# Nanobody variants against a response regulatory domain-containing protein

The target is a response regulatory domain-containing protein, with the sequence: MVPQRVIIVEDEYLVALDVEAVLQSMGVETVVIATTLAQAKQAVEDNGADCVLLDVSLSDGKSYDFARRLGSQGIPFGFVSGYGDTTGFPDDLVEAPLLGKPFGENDVIDFVLDLVSAREKAVKE

The starting nanobody, numbered sequentially rather than by an antibody scheme, is: QLQLVESGGGLVQAGGSMRLSCAASRNIDSFSVGWHRQAPGKQRELVAKIFGSTTMYADSVKGRFTISRDNTKNTVYLQMNSLKVEDTAVYYCAAYNLSTGERYWGQGTQVTVSS

The predicted pose of the binder on its target:
Amino acid sequence: MVPQRVIIVEDEYLVALDVEAVLQSMGVETVVIATTLAQAKQAVEDNGADCVLLDVSLSDGKSYDFARRLGSQGIPFGFVSGYGDTTGFPDDLVEAPLLGKPFGENDVIDFVLDLVSAREKAVKE
Amino acid sequence: QLQLVESGGGLVQAGGSMRLSCAASRNIDSFSVGWHRQAPGKQRELVAKIFGSTTMYADSVKGRFTISRDNTKNTVYLQMNSLKVEDTAVYYCAAYNLSTGERYWGQGTQVTVSS
Repeated sequence: MVPQRVIIVEDEYLVALDVEAVLQSMGVETVVIATTLAQAKQAVEDNGADCVLLDVSLSDGKSYDFARRLGSQGIPFGFVSGYGDTTGFPDDLVEAPLLGKPFGENDVIDFVLDLVSAREKAVKE
Repeated sequence: QLQLVESGGGLVQAGGSMRLSCAASRNIDSFSVGWHRQAPGKQRELVAKIFGSTTMYADSVKGRFTISRDNTKNTVYLQMNSLKVEDTAVYYCAAYNLSTGERYWGQGTQVTVSS
């Protein structure tokens, strides 16, 4: 099931635009780009999200606490990280879904569909 | 509760291959599952992770290790090729429930690579 609302939390705007284009091509109706954690928090408060793609580091801090909030709200999320390194991740987040940079269009599509599918299975239980 | 049981470890010569298994007590299709290792006197490190069709590997094992899953058996595998003495460690399986944020660990399996 293609999600209707996806938030991209990424401070490198050209990277965010590339991911947005992929999400639009797969049929996502609303894509929100947040370049700071403050913007990301506001976007979730405004209209929620079906899925959130999170860089680890933003100009206003690490995304770990925001990720924990998403988890407690049952909002599917995954990290997108340069170099695929989990060094420094808190123990409670090191296992969270992670897509390593660089990635292709199909990698993003598959990652997003898997995140939404995991949410759908949990709701039915 | 979810229980994870690792198996397949043992002694192997450098350059050899070994496959580890992580058997789950119930369905883990929606979990993110990782293999970690801890060598004596070292910090535990993530080796490989699988979520859906997305895999990730530590740089030290890329090209040599492959993580995979068989959902019909609730099992995740780590195929380890071209083993090095530096790969000697206790290998642990961990699973992360995306819906609850809960994390589960196995008890580990020893892998020893002899030169």

All structures and changes in binding here are predictions, not measurements.

## S30R and A94K

The binder is altered at Ser30 in CDR1 and Ala94 in CDR3, whose contacts are unknown because the starting design has no reliable placement on the target. Its predicted grip is loosened. The variant cannot be placed reliably either, so no contact explains the loss, and the starting design remains the parent.

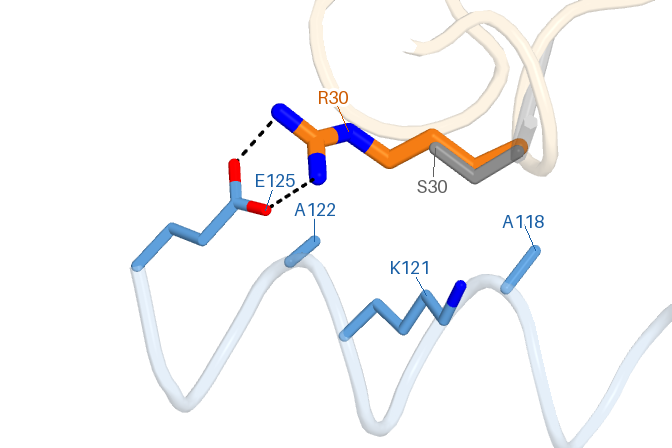
S30R, with the old side chain gray, the new one orange, and target Ala118, Lys121, Ala122 and Glu125 blue. Each close-up shows one of several predicted models, with close polar atoms joined by dashes; only those that persist from model to model count as bonds in the text.

## S53R

Binder Ser53, in CDR2, likewise has no known partners. After S53R, the binder shows a large predicted gain in affinity over the parent. The complex now has a well-defined arrangement, in which Arg53 forms salt bridges with target Asp110 and Asp114 and a backbone hydrogen bond to Asp114. These acids lie one helical turn apart, and a long, positive side chain probably suits them better than a short, neutral one. This variant becomes the parent.

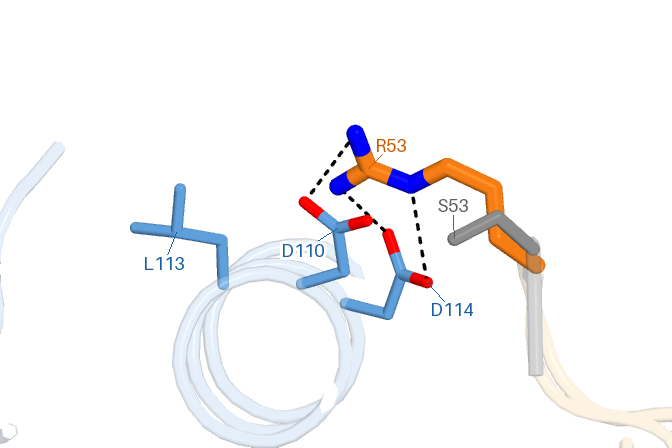
S53R with target Asp110, Leu113 and Asp114.

## F51Q

Binder Phe51, in CDR2, rests against target Pro97, Phe111, Asp114, Leu115 and Ala118. In the F51Q variant, predicted recognition of the target is far poorer than in the parent. No dependable binding position remains. The patch is mostly hydrophobic, so a polar amide is probably a poor substitute for the ring. Phe51 stays.

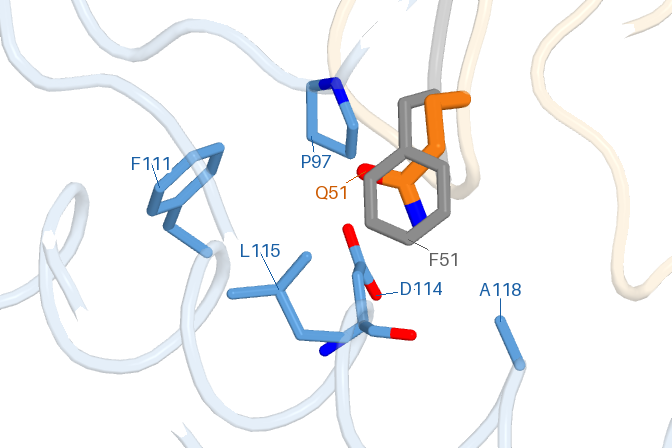
F51Q with target Pro97, Phe111, Asp114, Leu115 and Ala118.

## L98F

The binder's Leu98, in CDR3, touches target Pro76, Phe77 and Pro97. L98F leaves the nanobody about an equally good binder in the prediction. The ring keeps target Phe77 and Pro97 and trades Pro76 for Leu93, Glu95 and Ala96, while binder Arg103 loses its packing against target Asp91 and Glu95. The gains and losses may cancel, and the parent keeps leucine.

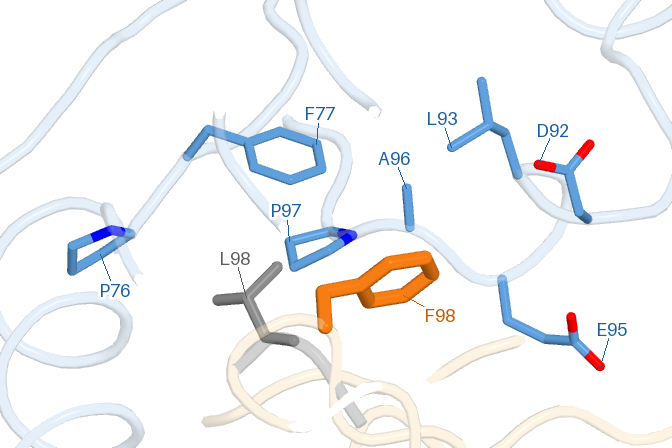
L98F with target Pro76, Phe77, Leu93, Glu95, Ala96 and Pro97.

## G52R and Y96F

Binder Gly52, in CDR2, only grazes target Asp114, while binder Tyr96, in CDR3, lies against target Glu95 and Ala96. Consider G52R with Y96F, a pair predicted to worsen binding greatly. The variant has no clear placement and is dropped. Arginine may not fit where glycine sits, or the tyrosine hydroxyl may matter, but the pair cannot separate these possibilities.

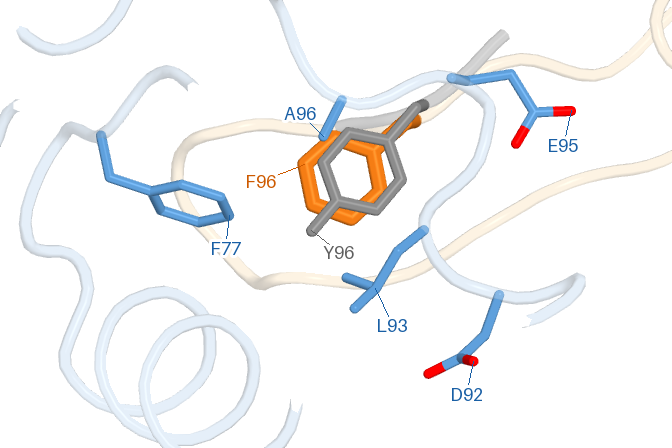
Y96F with target Phe77, Asp92, Leu93, Glu95 and Ala96.

## D29Y and R53Y

The binder is altered at two charged positions: Asp29 in CDR1, which pairs with target Lys121, and Arg53, which pairs with target Asp110 and Asp114. Its modelled grip is much loosened. Tyr29 still touches Lys121 and Tyr53 keeps the backbone bond to Asp114, but neither can form a salt bridge. Losing these charge pairs probably outweighs a new hydrogen bond from binder Asn27 to target Glu125. Neither mutation is kept.

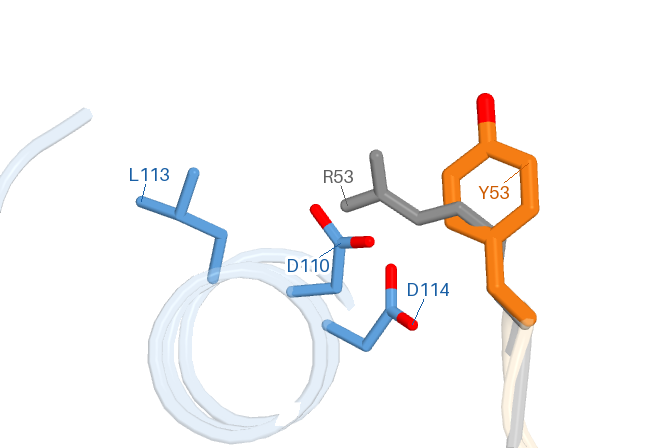
R53Y with target Asp110, Leu113 and Asp114.

## S30Y and M56N

Binder Ser30 touches only target Ala118, and binder Met56, in CDR2, lies against target Gly84, Asp85, Thr86 and Leu98. After S30Y and M56N, the binder is expected to gain affinity over the parent.

Tyr30 extends along target Ala118, Lys121, Ala122 and Glu125. Asn56 retains only the target's Leu98 as a partner, but adds a hydrogen bond to its backbone. The ring's broader coverage, the new bond or both may be responsible, despite some packing lost elsewhere. Both mutations are carried forward.

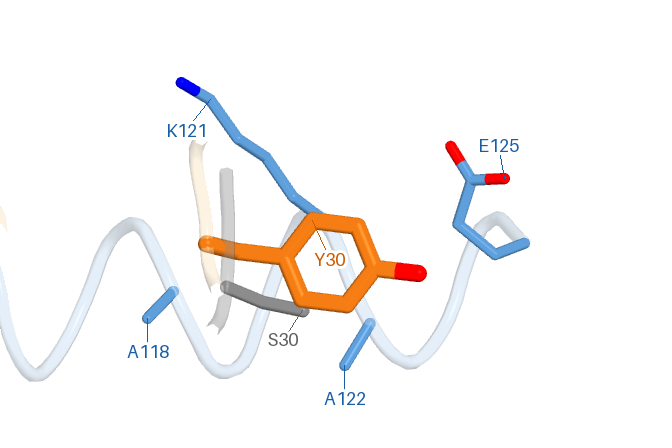
S30Y with target Ala118, Lys121, Ala122 and Glu125.

## S32V and F51Y

Binder Ser32, in CDR1, hydrogen-bonds to the backbone of target Glu95, and binder Phe51 now touches target Pro97, Asp114, Leu115 and Ala118. In the variant with S32V and F51Y, computed recognition is far poorer than in the parent.

Val32 touches target Glu95 and Pro97 but loses the hydrogen bond. Tyr51 keeps the ring's contacts and bonds to the backbone of target Asp114, while binder Arg103 loses its salt bridge to target Asp91. Removing the serine hydroxyl could be costly, as could adding a hydroxyl at a hydrophobic patch. The parent stands.

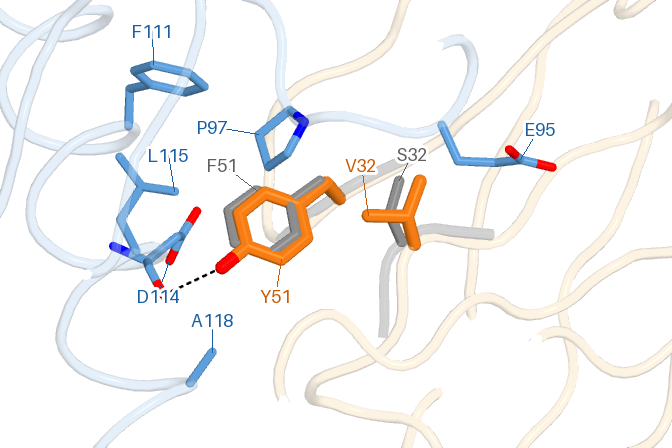
F51Y and S32V with target Glu95, Pro97, Phe111, Asp114, Leu115 and Ala118.

## S32R and S99T

Binder Ser32 sits against target Glu95, while binder Ser99, in CDR3, scarcely reaches target Gly71, Arg119 and Ala122. S32R with S99T leaves the nanobody a much weaker binder in the prediction.

Arg32 forms a salt bridge with target Glu95 and bonds to the backbones of Val94 and Glu95, and Thr99 meets target Ala122. However, binder His36, Leu46 and Lys49 all lose contacts with target Val94 or Glu95. The bulky arginine may gain its contacts at its neighbours' expense, although its effect is not isolated. The pair is dropped.

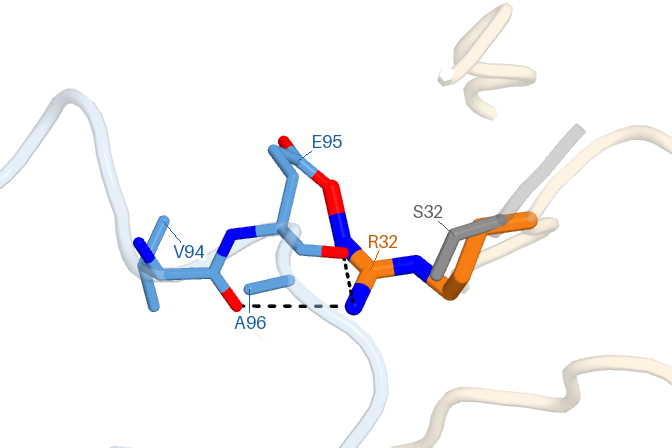
S32R with target Val94, Glu95 and Ala96.

## S99L

Binder Ser99 still makes only glancing contact with target Gly71, Arg119 and Ala122. Consider S99L alone, which is predicted to improve binding. The new leucine packs against target Pro76 and Arg119. Nearby, binder Tyr96 gains target Ala96 and binder Leu98 gains target Pro76, though binder Phe51 loses target Ala118. A larger hydrophobic side chain probably fills space that serine leaves empty. This variant becomes the parent.

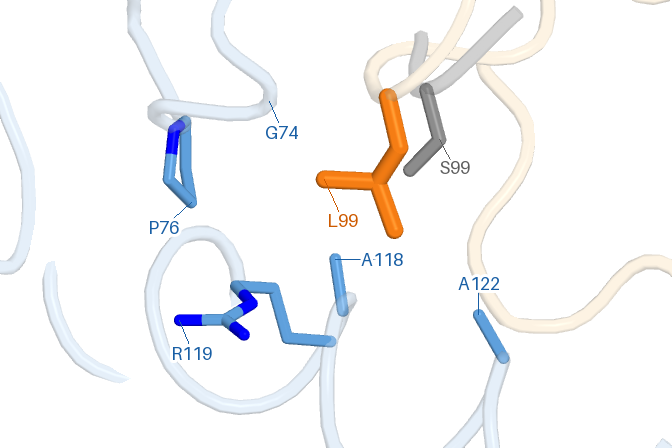
S99L with target Gly74, Pro76, Ala118, Arg119 and Ala122.

## R53K and L99F

The binder is altered at Arg53, which bridges target Asp110 and Asp114, and at its own Leu99, which touches target Pro76 and Arg119. Its predicted grip is thereby tightened.

Phe99 keeps leucine's partners and adds target Gly74, Ala118 and Ala122. Lys53 retains the salt bridge to Asp110 and the backbone bond to Asp114, but loses the Asp114 salt bridge. Elsewhere, binder Asp29 regains its salt bridge to target Lys121, and binder Phe51 regains target Ala118. Wider aromatic packing is a plausible cause, though neither mutation is tested alone. Both are carried forward.

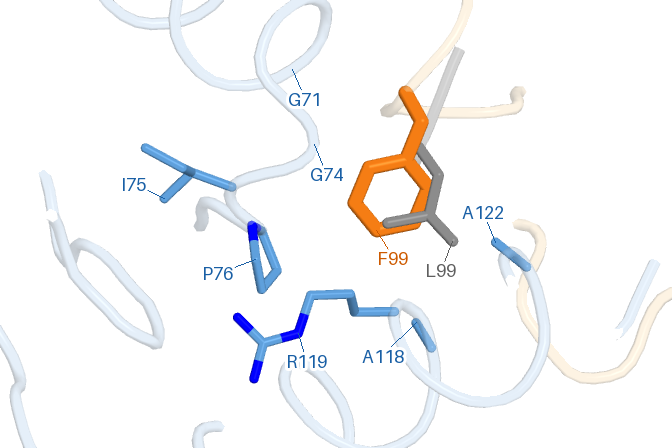
L99F with target Gly74, Pro76, Ala118, Arg119 and Ala122.

## D29E

Binder Asp29 forms a salt bridge with target Lys121. After D29E, the binder shows roughly the same computed affinity as the parent. Glu29 makes the same bridge, suggesting that the flexible lysine accommodates either length of acid. Binder Lys53 also gains a salt bridge to target Asp114, without evident benefit. The parent keeps Asp29.

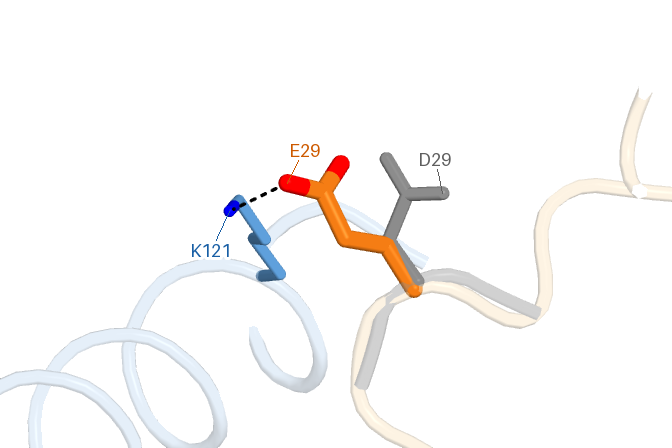
D29E with target Lys121.

## Y30D and K53S

Binder Tyr30 covers target Ala118, Lys121, Ala122 and Glu125, and binder Lys53 pairs with target Asp110. In the variant with Y30D and K53S, predicted recognition is poorer than in the parent. Asp30 reaches only Ala118 and Lys121, Ser53 keeps only the backbone bond to target Asp114, and binder Phe51 loses target Phe111. Reduced packing and the missing charge pair may both contribute. The parent is unchanged.

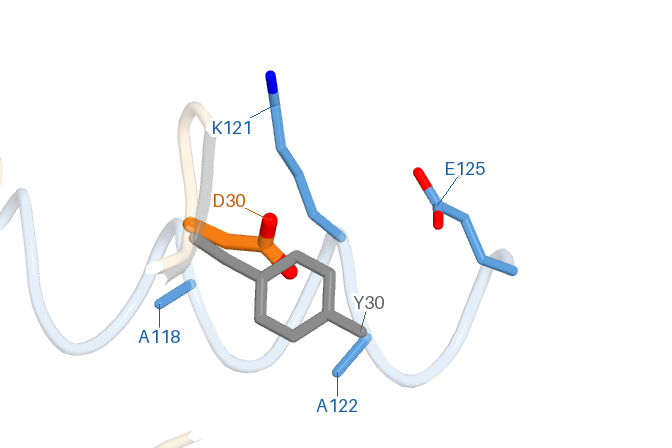
Y30D with target Ala118, Lys121, Ala122 and Glu125.

## Y30L

Binder Tyr30, which stretches from target Ala118 to Glu125, is now mutated alone. Y30L is expected to leave the nanobody a weaker binder. Leu30 holds target Ala118, Lys121 and Ala122 but falls short of Glu125, and binder Phe51 again loses target Phe111. Hydrophobicity alone seems insufficient here, with tyrosine's reach or polar tip likely contributing. Tyr30 stays.

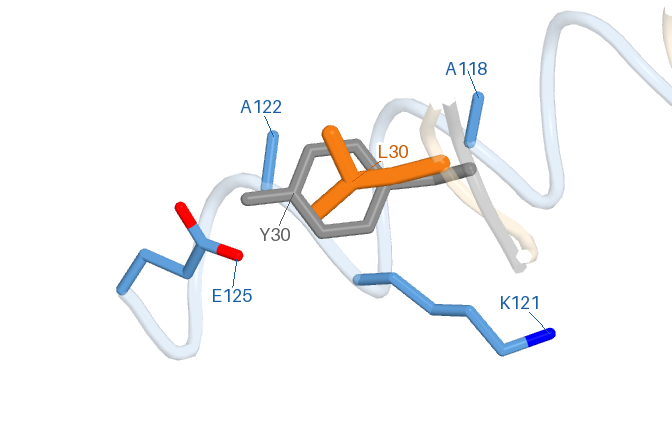
Y30L with target Ala118, Lys121, Ala122 and Glu125.

## S32R and L98I

Binder Ser32 bonds to the backbone of target Glu95, and binder Leu98 touches target Pro76, Phe77 and Pro97. Consider S32R with L98I, which together worsen modelled binding greatly.

Arg32 again pairs with target Glu95, while binder His36 and Lys49 lose contacts with it. Ile98, branched closer to the backbone, keeps only target Pro97. The repeated disruption around Glu95 casts suspicion on arginine, but the lost CDR3 packing may matter too. Neither mutation is kept.

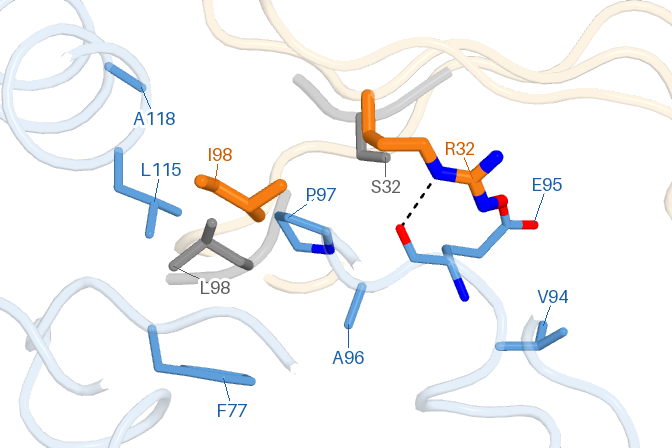
L98I and S32R with target Phe77, Val94, Glu95, Ala96 and Pro97.

## G52N

The binder is altered at Gly52, which only brushes target Asp114. Its predicted grip is greatly loosened. Asn52 presses against Asp114, and binder Lys53 gains a salt bridge to that residue but loses its backbone hydrogen bond to it. Binder Phe51 also loses target Phe111. Glycine probably allows a close approach or loop shape that a side chain disturbs, and it stays in the parent.

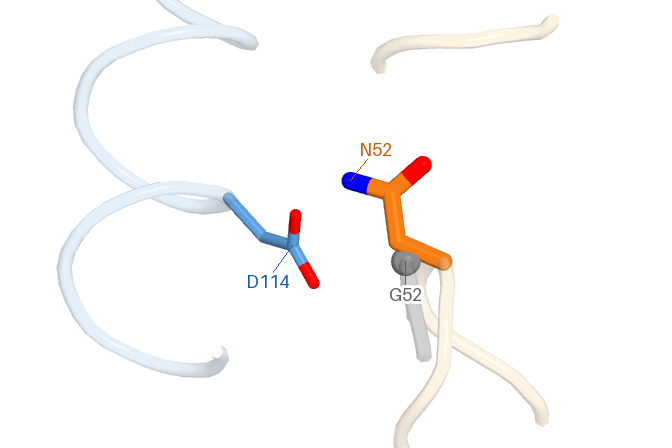
G52N with target Asp114.

## The best design and what the target favors

The best design is the parent formed by R53K and L99F. It differs from the start by S30Y, S53K, M56N and S99F, and is predicted to bind far better, with a confidently modelled interface.

Its sequence is: QLQLVESGGGLVQAGGSMRLSCAASRNIDYFSVGWHRQAPGKQRELVAKIFGKTTNYADSVKGRFTISRDNTKNTVYLQMNSLKVEDTAVYYCAAYNLFTGERYWGQGTQVTVSS

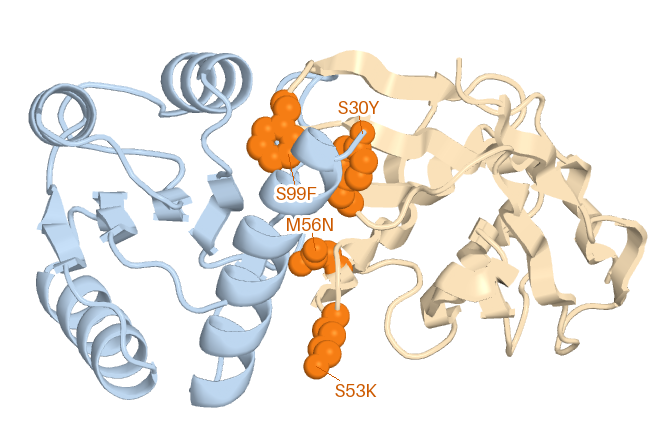
The final complex, with the target pale blue, the binder pale orange and side chains that differ from the start as orange spheres.

Along the target helix bearing Asp110 and Asp114, the predictions favor hydrophobic packing beside complementary charge: phenylalanine at binder position 51, glycine at 52, and lysine or arginine at 53. Toward the end of that helix, they favor tyrosine at binder position 30 and accept either acid at 29, opposite target Lys121.

In CDR3, they favor a large hydrophobic residue at binder position 99, between target Pro76 and Arg119, with phenylalanine in the best design. Leucine and phenylalanine serve about equally at binder position 98.

Around target Val94, Glu95 and Ala96, the favored arrangement keeps the binder's small, hydrogen-bonding Ser32 together with its His36, Leu46, Lys49, Tyr96 and Arg103. Binder Asn56 adds a bond to the backbone of a target strand, though its separate value is untested.

The predictions argue against glutamine at binder position 51, a side chain at 52 and a smaller replacement for Tyr30. Paired mutations also suggest avoiding bulk at 32 and loss of the positive charge at 53. An added salt bridge is not enough in itself, and the favored designs extend their contacts while preserving the surrounding hydrogen bonds.